# Editing a minibinder against ribonuclease VapC

The target is the bacterial ribonuclease VapC.

Target sequence: MRAYLDSDILIWHLRGEIRALDFIRSLQDSHAYALWIGALQRAEIIFFMRPSEEADTLLFLSEFKTAPVDQVIVDEAGSLYRRWRPSHGIDINDAILAATVMRTGGTLFTLNSKHYPMPGIVVKKAW

Starting binder sequence: RLKSLLLLSALLLIARKVFGDSKDEKDRKLYKKIRRYIYSAIDSGDTVNTDEVYKYVSKFLNQYGPHNGSGGSDFFKILRRFFKDADDDDDDDK

The predicted pose of the binder on its target:
């Protein structure tokens, strides 16, 4: 089964938060999940890493497969964004991740489950 | 079993924070040695004791979290245990 990790979990891990390390390790040790990240969630890390951090950051990210974003995912995400932004304040990255998970199946783990009200997505709060 | 990149990346993150960002050149040189050792172990396929690594990483992160930049003593002991058999290298930059 795919476990999609929202970027907030990854960012807290890169900041040294033990709860993030414990959570990711628990997913690995369960052997129930393949670790995945959305393309834009990867971009949130890649765009802002310092050159001195690049190799170490890429080493960490190598634990995750990255799901591509194509036109079908973008069009579906646009529909989700228009539907849910007024009531829940979701952003474009949230919508694209949600559409990705809906298309591939799996479980979405996040610290902010309120941004994923869509029916048809299994969302769990990481901690 | 562990060749888990998660625990090795956590160890690198701690080493960078404690030694790699230091203004002291000796600390930055130590960080480079630690980093080189870890990547060499990854490339050679050497196993790392996962329970030992996890124990010390979690202890350090619990005590010194994201907001604490000054807790080097116990971390240094952890790093010495991992690099005890690493060549005590007299290879100063020339």
């Amino acid at each position: 089964m795919r476990a999609y990790l929202d970027s907030d979990i990854l960012i807290w891990h890169l900041r040294g938060e033990i709860r993030a390390l414990d959570f990711i390790r628990s997913l690995q040790d369960s052997h129930a999940y393949a670790l995945w990240i959305g393309a834009l969630q990867r971009a949130e890390i890649i765009f802002f890493m310092r050159p001195s951090e690049e190799a170490d950051t890429l080493l960490f990210l190598s634990e995750f497969k990255t799901a591509p974003v194509d036109q079908v995912i973008v069009d579906e995400a646009g529909s989700l964004y228009r539907r849910w932004r007024p009531s829940h304040g979701i952003d474009i990255n949230d919508a694209i991740l949600a559409a990705t998970v809906m298309r591939t199946g799996g479980t979405l783990f996040t610290l902010n489950s309120k941004h994923y009200p869509m029916p048809g997505i299994v969302v769990k709060k990481a901690w | 079993r562990l060749k888990s990149l998660l625990l090795l990346s956590a160890l690198l993150l701690i080493a960078r924070k404690v030694f790699g960002d230091s203004k002291d050149e000796k600390d930055r040189k130590l960080y480079k040695k630690i980093r080189r050792y870890i990547y060499s172990a990854i490339d050679s396929g050497d196993t790392v004791n996962t329970d030992e690594v996890y124990k010390y990483v979690s202890k350090f992160l619990n005590q010194y979290g994201p907001h604490n930049g000054s807790g080097g003593s116990d971390f240094f002991k952890i790093l010495r245990r991992f690099f005890k058999d690493a060549d005590d290298d007299d290879d100063d930059d020339k």

Every structure and effect reported here is computed by prediction, not measured.

## Design 1: S9A/L12V

Both edits trim side chains in the binder's first helix. The starting design has no reliable placement on the target, so Ser9 and Leu12 have no known partners. The S9A/L12V variant is predicted to bind less tightly than the start. It finds no dependable pose either, so contacts cannot explain the drop. The start remains the incumbent.

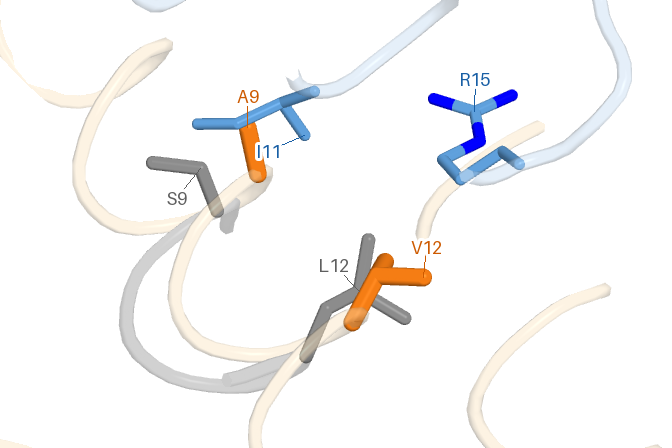
S9A/L12V near target Ile11 and Arg15, with the old binder laid onto the new pose, old side chains in gray, new ones in orange and target residues in blue. Throughout, dashed lines are the polar contacts of just the one model drawn; only those that persist from model to model count as bonds in the text.

## Design 2: F60M

Binder Phe60, in helix 3, trades its ring for a flexible methionine; its earlier contacts are likewise unknown. If F60M is applied, predicted binding goes up. The binder now settles on the target, yet Met60 makes no lasting contact. The benefit may be indirect, perhaps through how the binder's helices pack together. F60M becomes the incumbent.

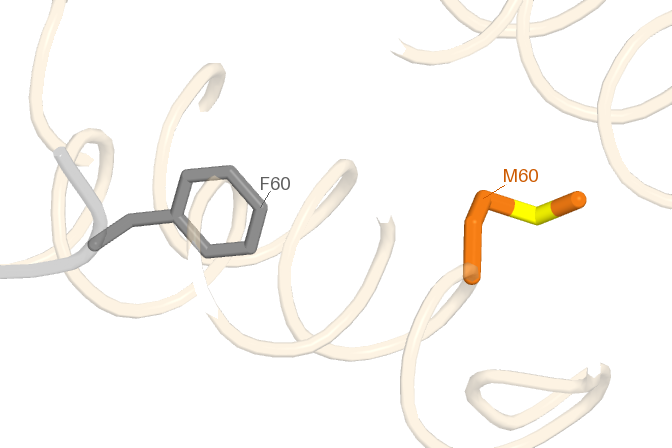
F60M with the old binder laid onto the new pose and no target residue near enough to draw.

## Design 3: K17V/D21R/R81Y

Binder Lys17, in helix 1, rests against target Arg15 and Gly16, and loop residue Asp21 grazes target Arg50. Binder Arg81, in helix 4, forms a salt bridge with target Asp22 and a backbone hydrogen bond with Arg25. In the prediction, K17V/D21R/R81Y renders the binder far less potent than the incumbent. No reliable pose survives. Losing a salt bridge and placing a positive charge near target Arg50 are both plausible costs, but cannot be separated.

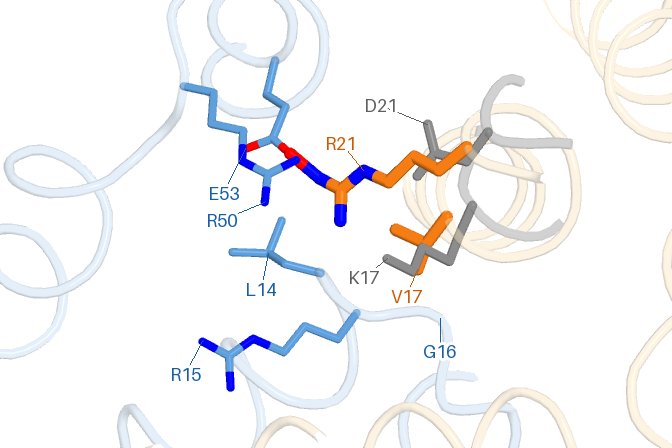
K17V/D21R with target Leu14, Arg15, Gly16, Arg50 and Glu53.

## Design 4: S9E/R16N/F82Q

In helix 1, binder Ser9 lies against target Leu59 and Phe60, while Arg16 touches target Glu53 and hydrogen-bonds to its backbone. Binder Phe82, in helix 4, covers target Leu21 and Arg25. Logged S9E/R16N/F82Q. Predicted affinity: much worse. The placement becomes uncertain. Two of the edits put polar groups against hydrophobic surface, and the third shortens a hydrogen-bonding side chain, so any could contribute.

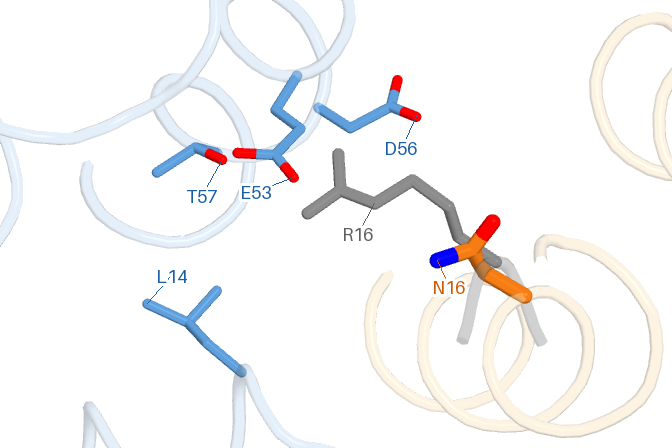
R16N laid onto the earlier pose, with target Leu14, Glu53, Asp56 and Thr57.

## Design 5: L6V/I78V/D85P

Binder Leu6, in helix 1, nestles among target Ile24, Gln28, Leu35, Phe60, Glu63 and Phe64. Binder Ile78, in helix 4, touches target Ile18, and loop residue Asp85 pairs with target Arg25, though near the like-charged Asp29. The L6V/I78V/D85P variant is expected to bind less tightly than the incumbent.

Val6 no longer reaches target Leu35, Phe60 or Phe64, and Pro85 gives up the salt bridge. Val78 adds contact with target Leu21, but a less well filled pocket and the lost charge pair probably outweigh it.

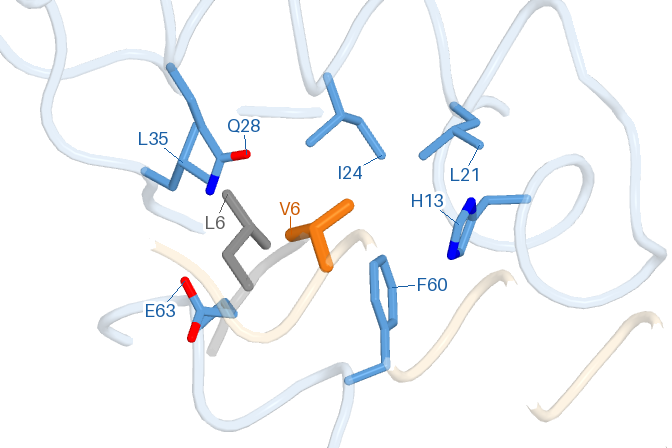
L6V among target His13, Leu21, Ile24, Gln28, Leu35, Phe60 and Glu63.

## Design 6: L5A/L6T/L11Y

All three edits fall in helix 1. Binder Leu5 leans on target Glu63, Leu6 occupies the pocket by target Ile24 and Phe60, and Leu11 brushes target Leu21. If L5A/L6T/L11Y is applied, computed binding falls sharply. The variant has no dependable pose. Threonine is short, polar and a weaker helix former than leucine, which makes it a likely misfit for the pocket, though it is not tested alone.

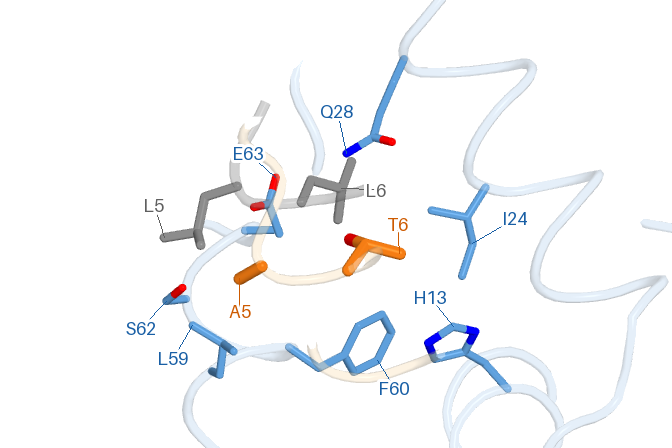
L5A/L6T with target His13, Ile24, Gln28, Leu59, Phe60, Ser62 and Glu63.

## Design 7: L12F/Y39W/F82H

Binder Leu12 touches target Asp56. Binder Tyr39, in helix 2, hydrogen-bonds to that aspartate and lies against target Leu59, while Phe82 covers target Leu21 and Arg25. L12F/Y39W/F82H is predicted to leave the binder far less potent than the incumbent. Its position on the target is unresolved. Tryptophan lacks the hydroxyl that suits an aspartate partner, Phe12 may crowd the same spot, and His82 offers less hydrophobic cover.

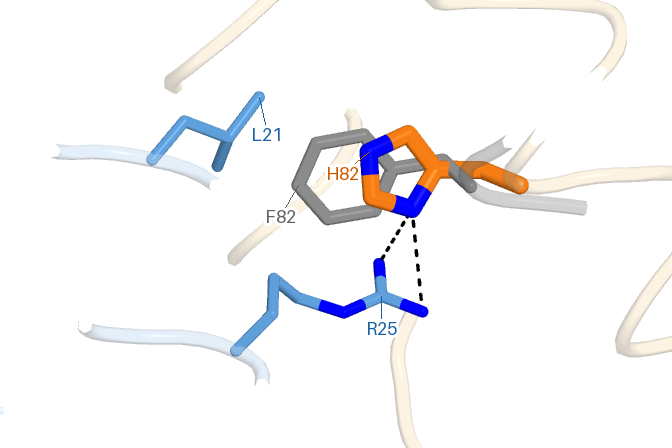
F82H beside target Leu21 and Arg25.

## Design 8: K77H/R81Y

Both edits are in helix 4, where binder Lys77 has no persistent partner and Arg81 pairs with target Asp22. Logged K77H/R81Y. Modelled affinity: much worse. No trustworthy pose emerges. Removing two positive charges near an aspartate may be the cost on this background, but neither edit is isolated.

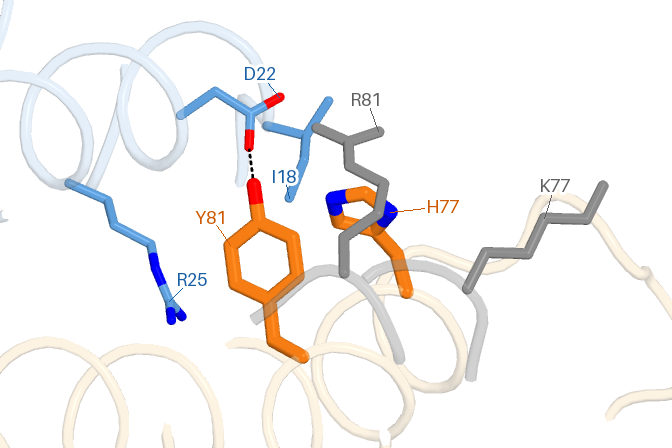
K77H/R81Y with target Ile18, Asp22 and Arg25.

## Design 9: K3R/I14Q/R81Y

Binder Lys3, in the opening loop, makes no regular contact. Binder Ile14, in helix 1, touches target His13, Gly16 and Leu21, and Arg81 holds its salt bridge to target Asp22. The K3R/I14Q/R81Y variant should, by prediction, bind more tightly than the incumbent, and replaces it.

Gln14 hydrogen-bonds to the backbone of target Gly16, and Arg3 just reaches target Gln28. Tyr81 lies on target Leu21 and Arg25 while hydrogen-bonding to Asp22. Binder Leu6 shifts toward target Leu21 and Arg25, away from Gln28 and Leu35. R81Y also appears in designs 3 and 8, which lose, so its value seems to depend on the accompanying edits; Gln14 may help by anchoring helix 1.

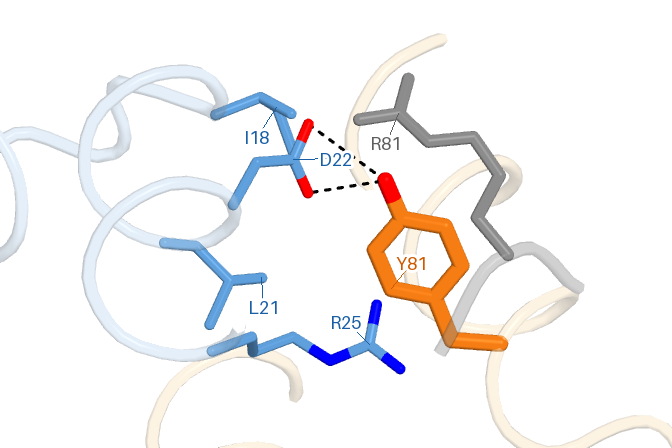
R81Y with target Ile18, Leu21, Asp22 and Arg25.

## Design 10: L5F/A10G

In helix 1, binder Leu5 now rests on target Leu59, and Ala10 on target Leu21. If L5F/A10G is applied, expected binding drops steeply. The pose is no longer reliable. Glycine removes a methyl contact and tends to loosen helices, while the larger ring at position 5 may fit poorly.

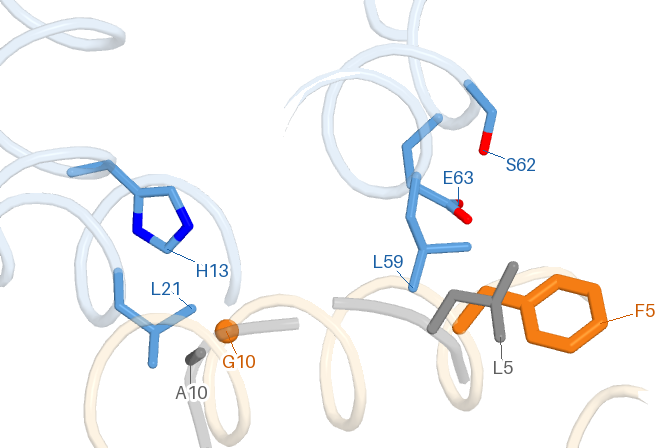
L5F/A10G with target His13, Leu21, Leu59, Ser62 and Glu63.

## Design 11: L2A/S9R

Binder Leu2, in the opening loop, skims target Glu63, and Ser9 sits against target Leu59 and Phe60. In the model, L2A/S9R renders the binder far less potent than the incumbent. It cannot be placed with confidence. Since Leu2 contributes little contact, the likelier cause is a long, charged arginine forced against a hydrophobic patch.

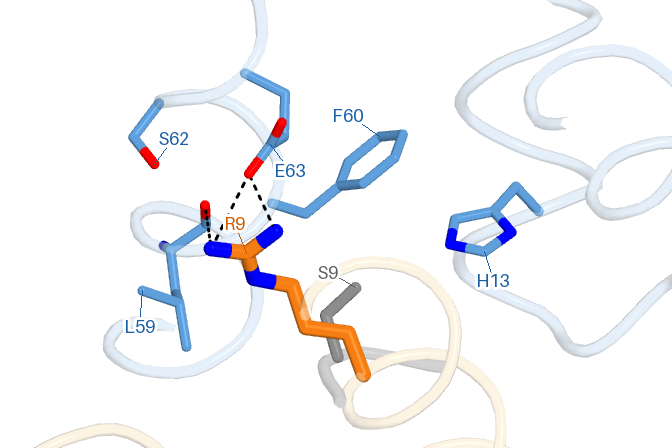
S9R with target His13, Leu59, Phe60, Ser62 and Glu63.

## Design 12: L6F/L12I

Binder Leu6 contacts target Leu21, Ile24, Arg25, Phe60 and Glu63, while Leu12 only grazes target Asp56 and Leu59. Logged L6F/L12I. Predicted affinity: improved. This is the new incumbent.

Phe6 keeps those partners, adds target His13 and Gln28, and makes a backbone hydrogen bond with Glu63. Ile12 settles against target Asp56. Binder Arg16 and Lys17 gain hydrogen bonds to the backbones of target Leu14 and Gly16, respectively, although Tyr81 loses its bond to target Asp22. The ring probably fills the pocket better, but Ile12 may share the credit.

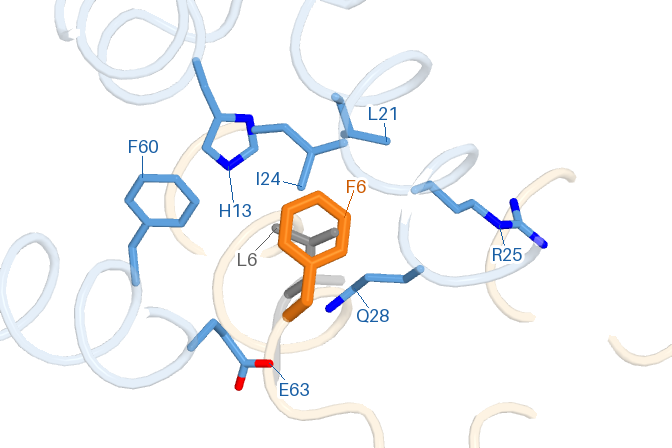
L6F among target His13, Leu21, Ile24, Arg25, Gln28, Phe60 and Glu63.

## Design 13: S9I/F82L

Binder Ser9 touches target Leu59, and Phe82 lies over target Leu21 and Arg25. The S9I/F82L variant is predicted to bind far less tightly than the incumbent. No credible pose remains. Both replacements are hydrophobic, so shape may be the issue: isoleucine could be too bulky at position 9, as glutamate and arginine may have been, and leucine lacks the flat face of Phe82.

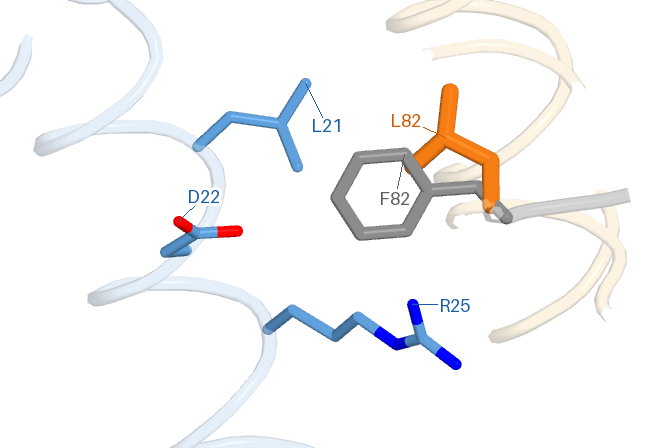
F82L laid onto the earlier pose, with target Leu21, Asp22 and Arg25.

## Design 14: Y81Q/F82R

Binder Tyr81 has no stable contact in this incumbent, while its neighbor Phe82 covers target Leu21 and Arg25. If Y81Q/F82R is applied, modelled binding goes down a long way.

Neither new side chain holds onto the target, and the pose shifts. Binder Phe6 leaves target His13, Leu21 and Arg25 for Leu35 and Phe64. The aromatic pair may help position the whole binder, and Arg82 could be repelled by target Arg25.

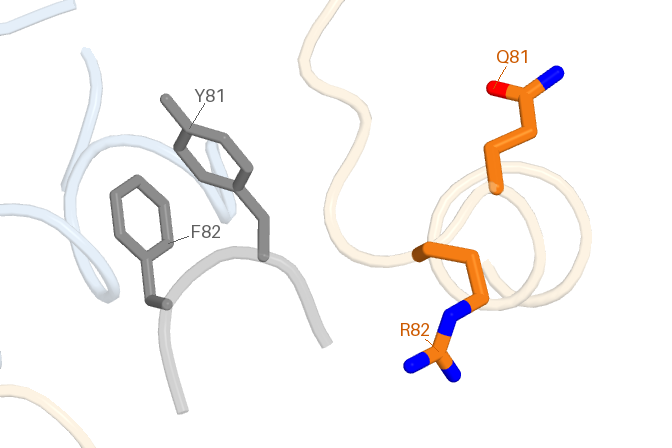
Y81Q/F82R with the old binder laid onto the new pose and no target residue near enough to draw.

## Design 15: K84E

Binder Lys84, in the loop after helix 4, has no consistent target partner. K84E is expected to make the binder less potent than the incumbent.

Glu84 only brushes target Arg25, while binder Phe82 loses both Leu21 and Arg25. Salt bridges appear from binder Arg3 to target Asp29 and from binder Lys77 to target Asp22. The charge reversal may disturb the end of helix 4, costing more in packing than those pairs return.

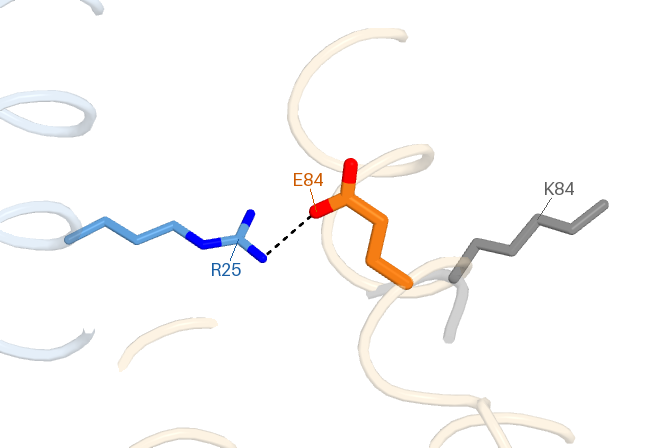
K84E near target Arg25, with the old binder laid onto the new pose.

## Design 16: F6M/L13Y

Binder Phe6 fills the pocket lined by target Leu21, Ile24 and Phe60. Two turns along the helix, binder Leu13 touches target His13 and Leu14. Logged F6M/L13Y. Computed affinity: much worse. The variant lacks a dependable pose. Methionine gives up the rigid ring, and tyrosine may be too large for the space at position 13.

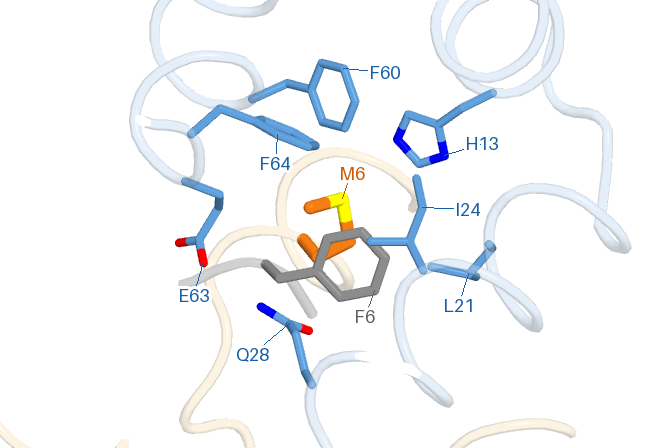
F6M with target His13, Leu21, Ile24, Gln28, Phe60, Glu63 and Phe64.

## Design 17: F6L/L7I

Binder Phe6, in its pocket, returns to leucine, and Leu7, which lies on target Arg25, becomes isoleucine. The F6L/L7I variant is modelled to bind far less tightly than the incumbent.

Leu6 keeps target Leu21, Ile24, Arg25 and Phe60 but loses His13, Gln28 and Glu63; Ile7 still touches target Arg25. The hydrogen bonds from binder Arg16 and Lys17 to the target backbone disappear. This largely reverses the gains of design 12 and supports a ring at position 6, though the branched Ile7 may also strain the helix.

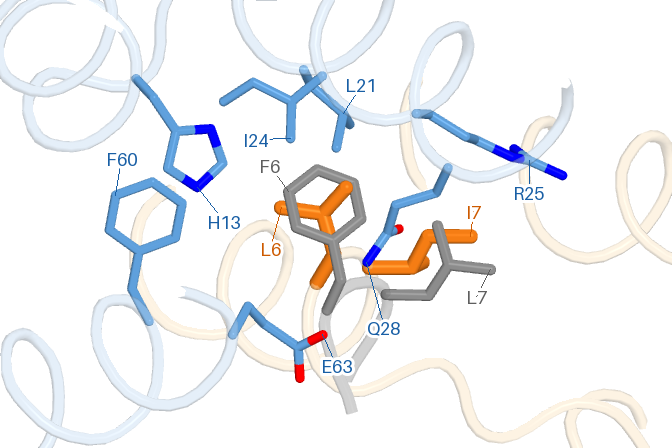
F6L/L7I with target His13, Leu21, Ile24, Arg25, Gln28, Phe60 and Glu63.

## Design 18: F6M/L13K/Y39H

Binder Phe6 occupies its pocket, and Leu13 meets target His13 and Leu14. Binder Tyr39 rests on target Leu59 and hydrogen-bonds to the Asp56 side chain and the backbone of Ala55 and Asp56. If F6M/L13K/Y39H is applied, predicted binding falls heavily. No firm placement is found. Lysine brings charge to a packing position, and histidine may be too short for the bonds tyrosine makes. Both F6M variants also alter Leu13, so methionine's own effect stays unknown.

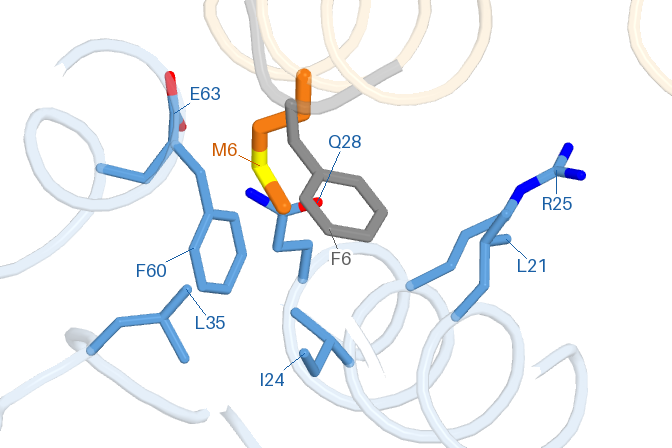
F6M laid onto the earlier pose, with target Leu21, Ile24, Arg25, Gln28, Leu35, Phe60 and Glu63.

## Design 19: T47E/K77H

Neither binder Thr47, in a loop, nor Lys77, in helix 4, keeps a regular target contact. T47E/K77H is predicted to render the binder more potent than the incumbent, and is carried forward.

His77 lies against target Ile18 and Asp22 and hydrogen-bonds to the aspartate, while Glu47 has no steady partner. Binder Ser4 gains hydrogen bonds to target Gln28 and Glu63, though Phe82 loses target Leu21. His77 is the more direct explanation, but it is not isolated, and its presence in the losing design 8 suggests that context matters.

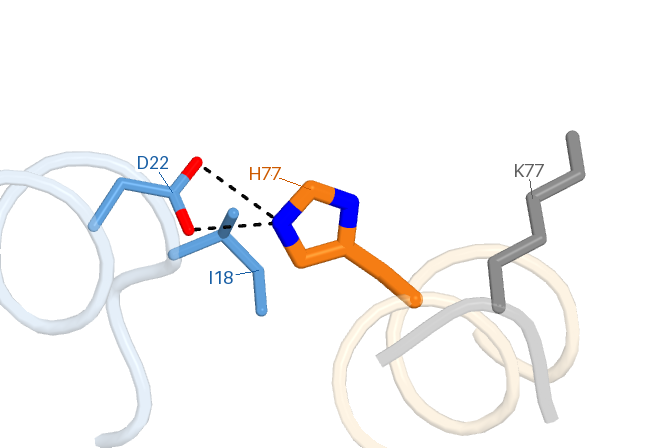
K77H with target Ile18 and Asp22, with the old binder laid onto the new pose.

## The best design and what VapC wants

Design 19 is best overall, with a confidently modelled interface and far stronger predicted binding than the start. It carries K3R/L6F/L12I/I14Q/T47E/F60M/K77H/R81Y.

Final sequence: RLRSLFLLSALILQARKVFGDSKDEKDRKLYKKIRRYIYSAIDSGDEVNTDEVYKYVSKMLNQYGPHNGSGGSDFFHILRYFFKDADDDDDDDK

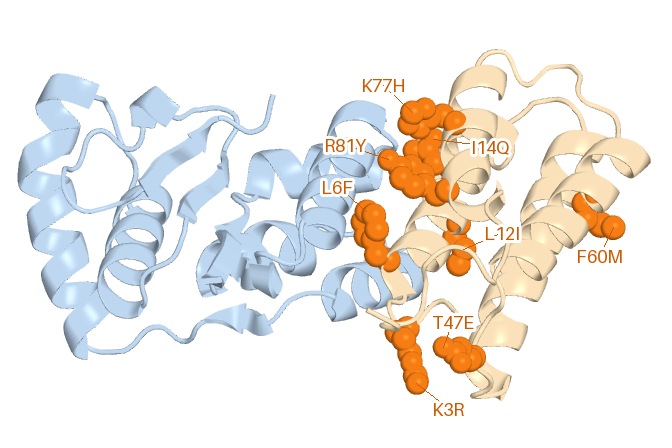
The final complex, with the target in pale blue, the binder in pale orange and side chains that differ from the start as orange spheres.

The predictions favor an interface built around binder helix 1. Position 6 does best with phenylalanine in the pocket formed by target His13, Leu21, Ile24 and Phe60. Binder Leu5, Leu7 and Leu13 supply flanking packing, while the small Ser9 and Ala10 sit close to target Leu59 and Leu21, respectively. Polar side chains secure the ends: binder Ser4 bonds to target Gln28 and Glu63, and binder Gln14, Arg16 and Lys17 to the target backbone at Leu14 and Gly16.

On one flank, target Asp56 takes salt bridges from binder Arg16 and Arg35 and a hydrogen bond from Tyr39. On the other, the models favor rings that both pack and hydrogen-bond, with binder His77 and Tyr81 meeting target Asp22 beside Ile18 and Leu21. Binder Met60 helps without any steady contact.

The predictions argue against smaller residues at binder position 6, bulk or charge at 9, glycine at 10 and glutamate at 84. They also favor keeping binder Leu13, Tyr39 and Phe82, although Phe82 has no steady contact in the final pose. Apart from F60M and K84E, these preferences come from combined edits and remain inferences.